# Designing a minibinder for a Caulobacter DUF1842 protein

The target was a DUF1842 domain-containing protein from Caulobacter.

Target sequence: MADDVEVCGEAAVAVQLVVGRLGMPGAPILRLELQIDGAGVNGVAEINQAVIGGRHRFEVSGEVGQAEQGRQIALSGQFTPAGQPPADFTAVLSVDDDWSGTGRFDYLQTHVQNVPVKAEG

Starting minibinder: NLSKEEVKQIYLNLFGDFYNNYDSLTEKELEKYEKRLKEIIEAFYEAMEEEGDPSEEDYEFMRIMKDILKQIQKKLEEMRQ

All structures and outcomes here were computed rather than measured, so read every effect on binding as a prediction.

## Y22M

The first variant replaced Y22, in the binder's helix 1, with methionine. The starting design, our first incumbent, had no reliable placement on the target, so the tyrosine's partners were unknown. The predicted consequence for complex formation was a loss. The variant could not be placed reliably either, leaving it unclear why a flexible thioether did worse than an aromatic ring.

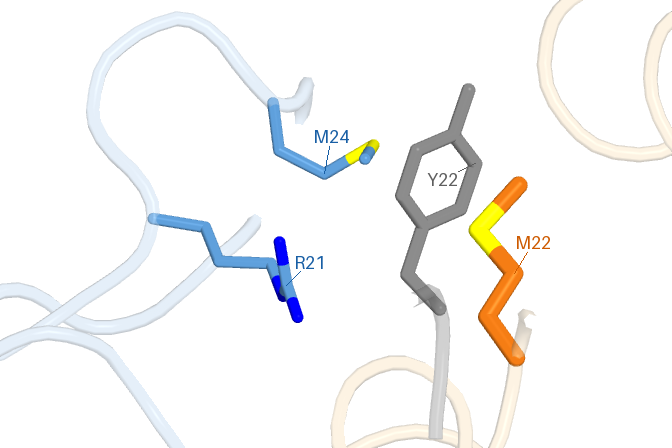
Y22M near target R21 and M24, with the old side chain in gray, the new one in orange and target residues in blue. Each close-up shows one of several predicted models, with close polar atoms joined by dashes; only those that persist from model to model count as bonds in the text.

## I64F

In helix 3, the binder's I64, whose contacts were also unknown, became phenylalanine. The computed outcome was a loss of binding, and the complex remained ill-defined. A rigid ring may have needed more room than the position offered.

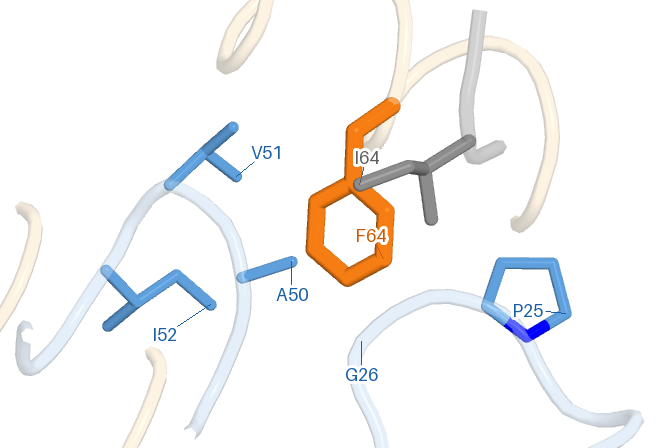
I64F with target P25, G26, A50, V51 and I52.

## Y19E

This substitution turned Y19, a helix 1 residue with no assignable partners yet, into glutamate. In the models, it appeared to compromise binding. No dependable pose emerged, but exchanging a broad ring for a negative charge may have removed useful packing surface.

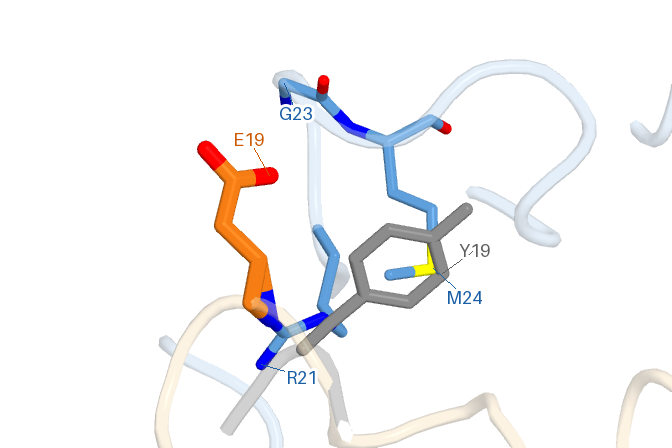
Y19E near target R21, G23 and M24, with the old binder laid onto the new pose.

## L12I

The binder's L12, also in helix 1 and without known contacts, became its isomer isoleucine. With this substitution, binding was predicted to persist about unchanged, so the incumbent stayed. The new side chain did rest against the target's I52, a natural hydrophobic pairing, but that brought no clear advantage.

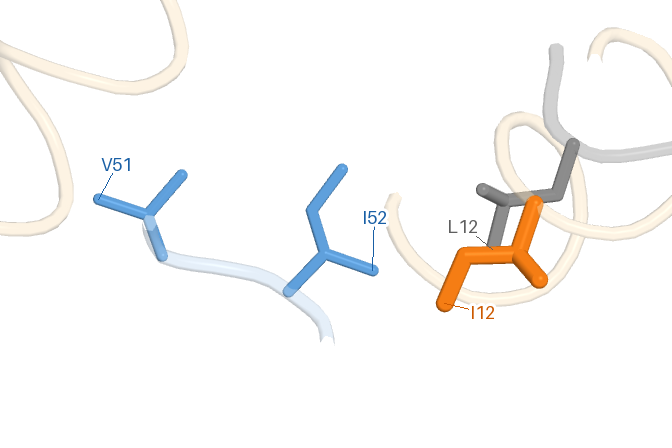
L12I beside target V51 and I52.

## D23I

Isoleucine replaced D23, an acidic helix 1 residue whose partners were still undefined. For this variant, expected binding was weaker than the incumbent's. Its position on the target was uncertain, so the idea that the lost carboxylate mattered was only an inference.

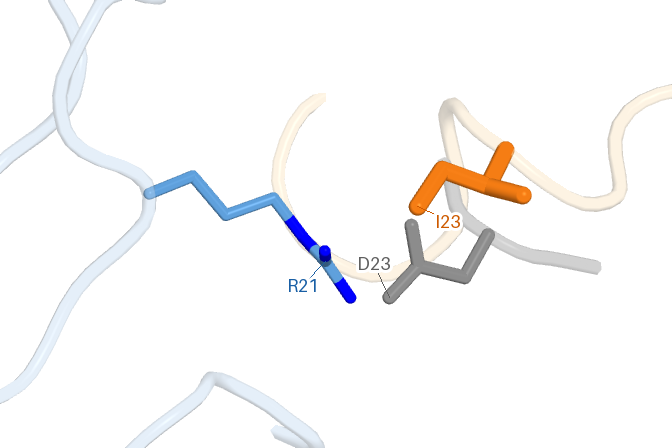
D23I with target R21.

## L12M

The binder's L12, its contacts still unresolved in the incumbent, was next changed to methionine. This made no real difference to predicted complex formation, and leucine was retained. There was no trustworthy pose, but together with L12I, the result suggested tolerance for hydrophobic side chains of similar size.

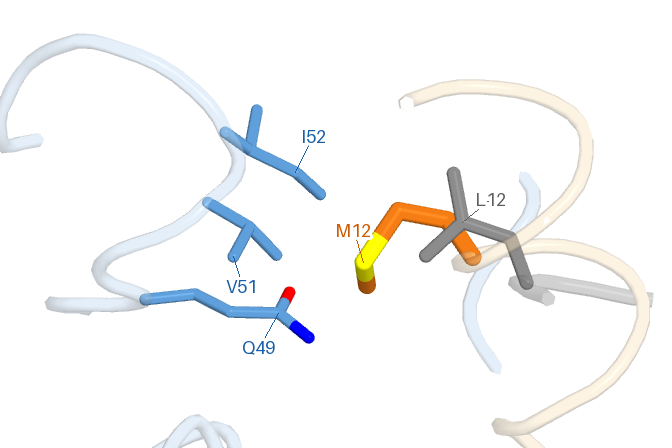
L12M near target Q49, V51 and I52.

## N20Q

Glutamine replaced N20 in helix 1, another residue without established contacts, keeping the amide but adding a methylene. The modelled outcome was a loss of binding. The variant found no settled placement. Hydrogen bonds depend on distance and angle, so the longer reach may have been a poorer match.

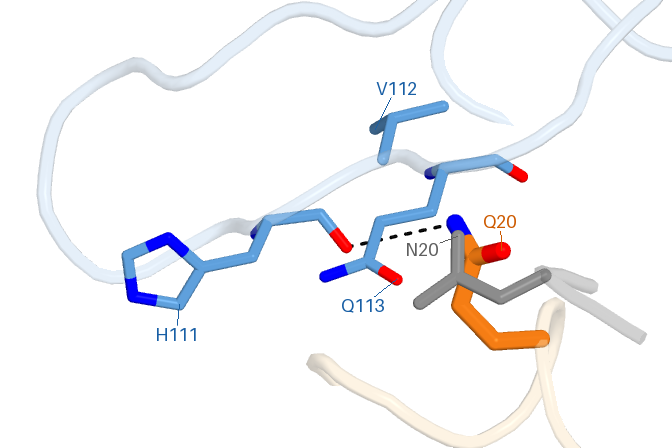
N20Q with target H111, V112 and Q113.

## D23W

The binder's D23, still with no identifiable partner, became tryptophan. This appeared to weaken predicted binding, again without a well-defined complex. Both a branched aliphatic group and a large aromatic one had now done worse than aspartate, suggesting a preference for its charge or compact polar shape.

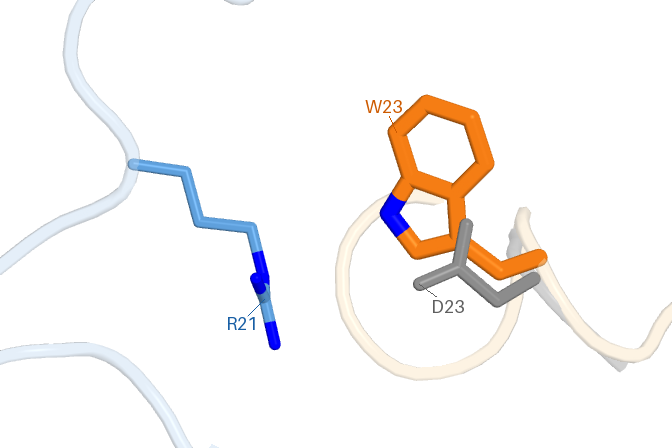
D23W near target R21, with the old binder superimposed on the new pose.

## I68V

In helix 3, I68, which had no reliable contacts, was shortened by one carbon to valine. With this substitution, binding was predicted to strengthen greatly, and the variant became the incumbent.

The binder now had a defined position, with V68 against P25 in a target loop. Proline's ring offers a compact nonpolar surface, and the smaller valine may have let the helix settle against it. That contact alone did not fully explain so large an effect.

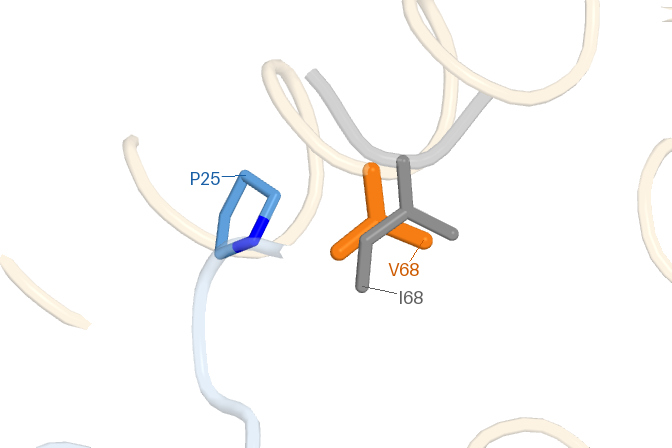
I68V beside target P25.

## E60L

With I68V carried forward, leucine replaced E60, a helix 3 residue that only grazed the target's A50. Expected binding was on par with the incumbent's, and the substitution was not kept. Leucine made the same marginal contact, probably too slight for its hydrophobicity to pay off.

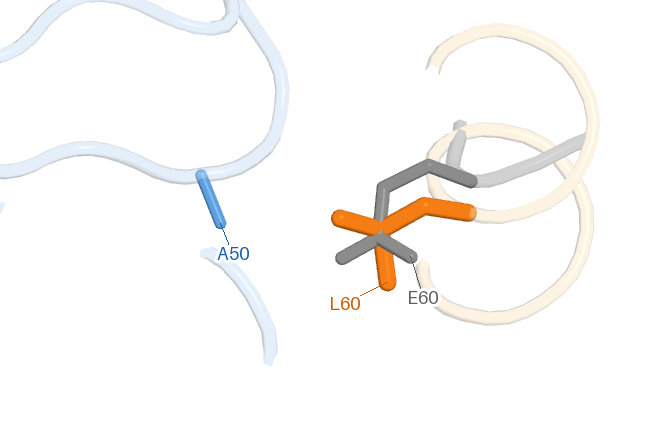
E60L with target A50.

## N21S

The binder's N21, which brushed the target's N114 from helix 1, became serine. For complex formation, the computed result was a loss. Serine had no consistent contact with the target, and the backbone of neighboring N20 lost a hydrogen bond to the target's R21. The shorter side chain may have altered how this stretch of helix sat.

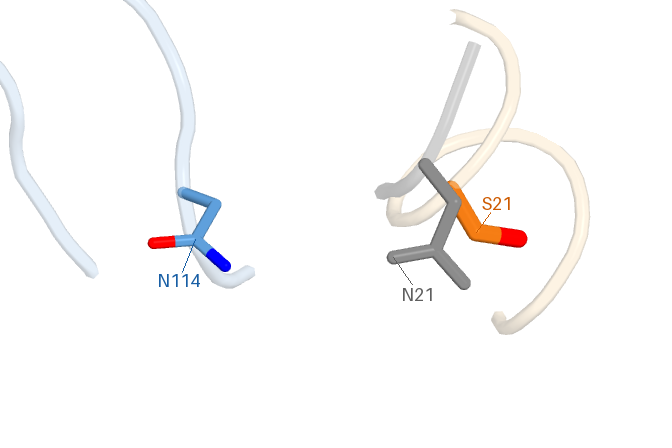
N21S with target N114.

## F61L

F61 in helix 3 lay against the target's V51 and was changed to leucine. The predicted outcome was a loss of binding.

Leucine still reached V51, but in helix 1, L12 lost its contact with target I52 and the N20 backbone lost its hydrogen bond to target R21. The larger ring may have helped orient the whole binder. A substitution can keep its local contact while disturbing distant ones.

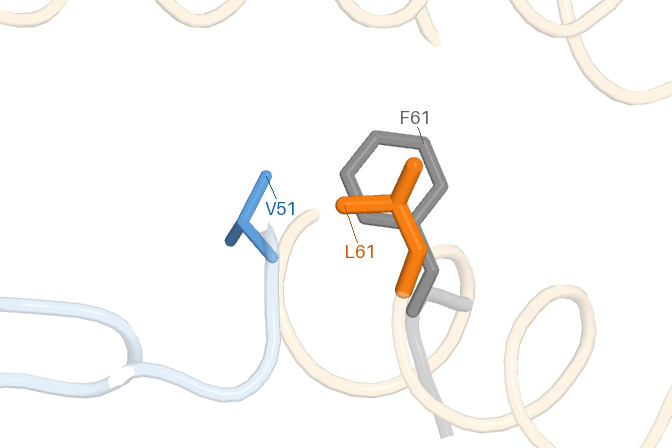
F61L beside target V51.

## Q71V

Valine replaced Q71, a helix 3 residue that leaned on the target's M24. In the models, this appeared to boost binding, and I68V+Q71V became the incumbent.

V71 kept the M24 contact and also touched the target's P25. Both of these loop residues have nonpolar side chains, so a compact hydrocarbon probably suited them better than glutamine's amide, which is costly to shield from water without a hydrogen-bonding partner.

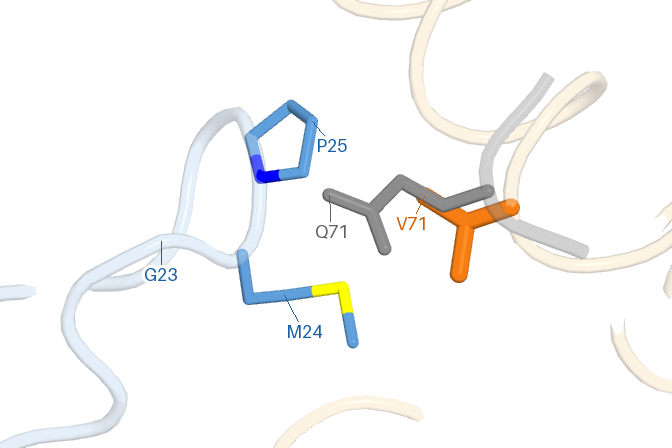
Q71V with target G23, M24 and P25.

## G16M

G16 in helix 1 had no side chain and no persistent contact with the target. When it became methionine, binding was predicted to strengthen, and G16M joined the two earlier substitutions in the incumbent.

M16 nestled against the target's P28, T110 and V112, spanning a loop and a strand. Its flexible side chain plausibly filled space that glycine had left empty, and methionine also favors helices more than glycine does.

Other contacts shifted too. The binder's F15 gained packing against target M24 and A27, while its Y11 left target V51. The binder's Y19 gave up a hydrogen bond from its own backbone to target R21 and another to the backbone of target P25, and its side chain bonded to the R21 backbone instead. The gain may therefore have reflected a wider adjustment of helix 1.

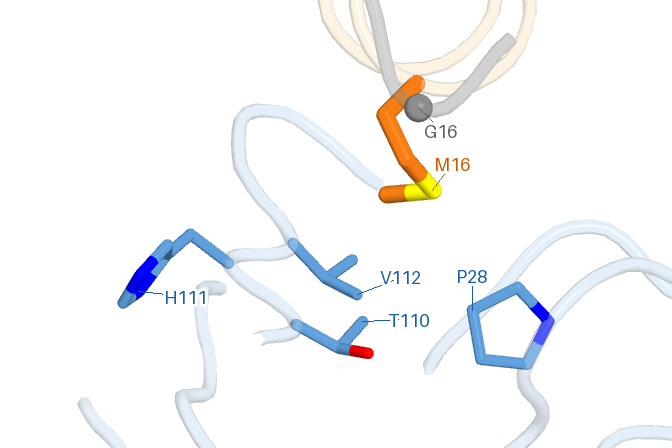
G16M among target P28, T110, H111 and V112.

## K4R

Near the start of helix 1, K4 made no lasting contact with the target and was changed to arginine. Binding was expected to match the incumbent's, so lysine stayed. Arginine found no steady partner either, consistent with swapping one positive charge for another away from the interface.

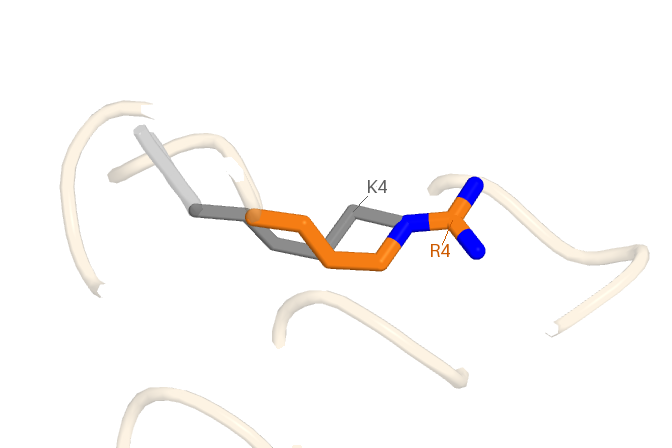
K4R, with no target residue close enough to be drawn.

## Q9R

Q9, another helix 1 residue without a regular target partner, became arginine. The predicted consequence for complex formation was negligible, and the incumbent stood. The longer side chain did not engage the target, so its added charge presumably had little to act on.

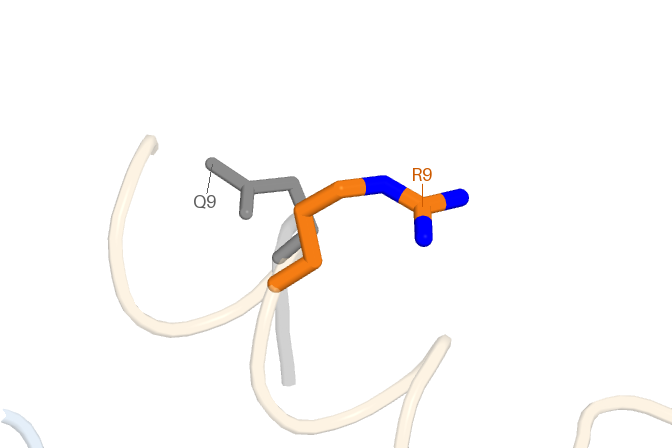
Q9R, with no target residue near enough to appear.

## Y19R

Arginine replaced the binder's Y19, which in the incumbent touched target R21, M24, A27, P28 and V115 and hydrogen-bonded to the R21 backbone. The computed outcome was a large loss of binding.

Of those partners, R19 kept only P28, adding a hydrogen bond to the backbone of target H111. The binder's M16 lost target P28, T110 and V112 and met H111 instead, while its F15 picked up target G26.

Both glutamate and arginine had now fared worse than tyrosine. The likely lesson was that this largely nonpolar site suited an aromatic ring with a hydrogen-bonding tip better than a charge of either sign.

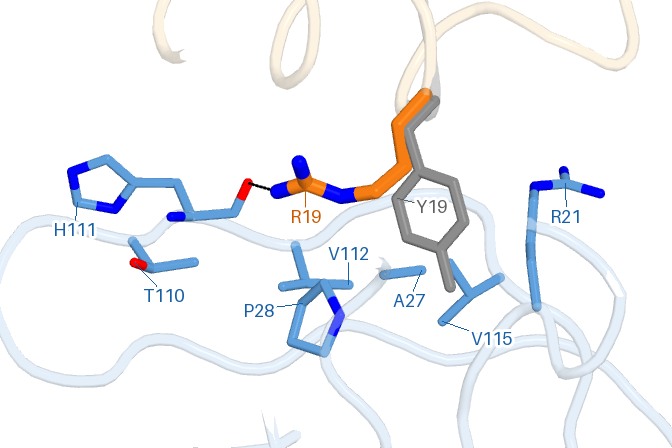
Y19R with target R21, A27, P28, T110, H111, V112 and V115.

## D67F

D67 in helix 3 sat against the target's P25 and was changed to phenylalanine. For this variant, expected binding was weaker than the incumbent's. F67 also touched P25, so the contacts did not explain the decline. Aromatic rings often pair well with proline, but this one may have been too bulky for the spot.

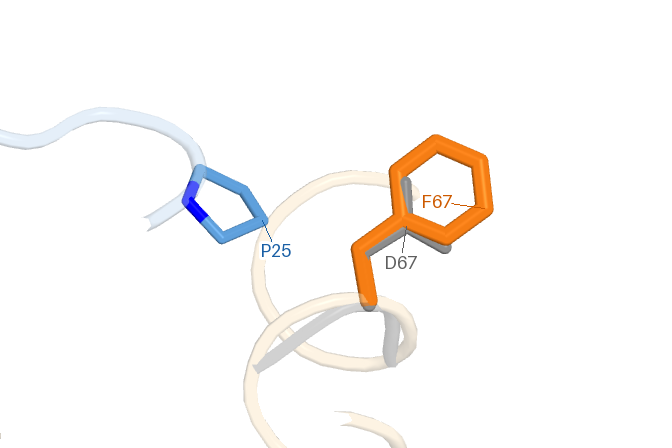
D67F beside target P25.

## The resulting design

The best design overall was G16M+I68V+Q71V. It was predicted to bind far better than the starting design, and its interface was modelled with confidence.

Final sequence: NLSKEEVKQIYLNLFMDFYNNYDSLTEKELEKYEKRLKEIIEAFYEAMEEEGDPSEEDYEFMRIMKDVLKVIQKKLEEMRQ

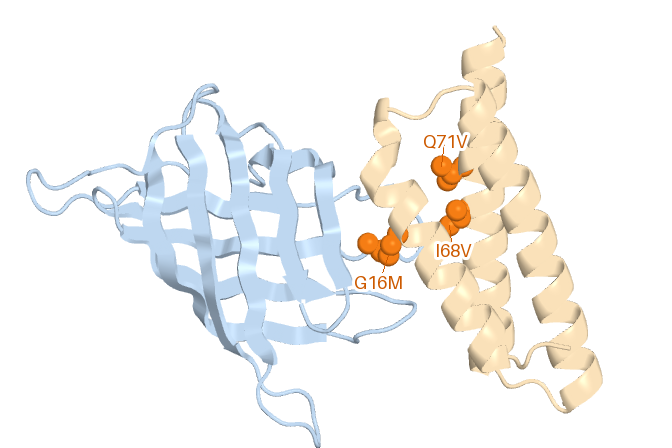
The final complex, with the target in pale blue, the binder in pale orange and the side chains that differ from the start as orange spheres.

## What this target wants from a binder

The predictions favored closely fitted nonpolar cover for the target loop bearing M24, P25, A27 and P28. From helix 3, the binder's I64, D67, V68 and V71 gathered around P25, and valine was preferred to the original residue at both 68 and 71. From helix 1, the aromatic F15, F18, Y19 and Y22 met M24, while methionine at 16 linked P28 to the target's T110 and V112. At a second hydrophobic patch, binder F61 and I64 covered target V51, and binder L12 met target I52.

The favored design also made specific polar contacts. Its Y19 combined broad packing with a hydrogen bond to the backbone of target R21, and its D23 formed a salt bridge with that arginine, which may explain the earlier preference for aspartate. Binder N20 bonded to the backbones of target H111 and Q113, and its own backbone now bonded to target N114 rather than R21.

The predictions argued against charge at binder position 19, hydrophobic replacements at 23, a longer amide at 20, serine at 21, removing the rings at 22 or 61, and phenylalanine at 64 or 67. Several of these were tried only before the binder had a defined pose, so their structural explanations remain tentative. The substitutions tried at 4, 9, 12 and 60 made little difference. Overall, the models favored small hydrophobic side chains at binder positions 68 and 71, a longer flexible one at 16, and keeping the aromatic and polar contacts of helix 1 intact.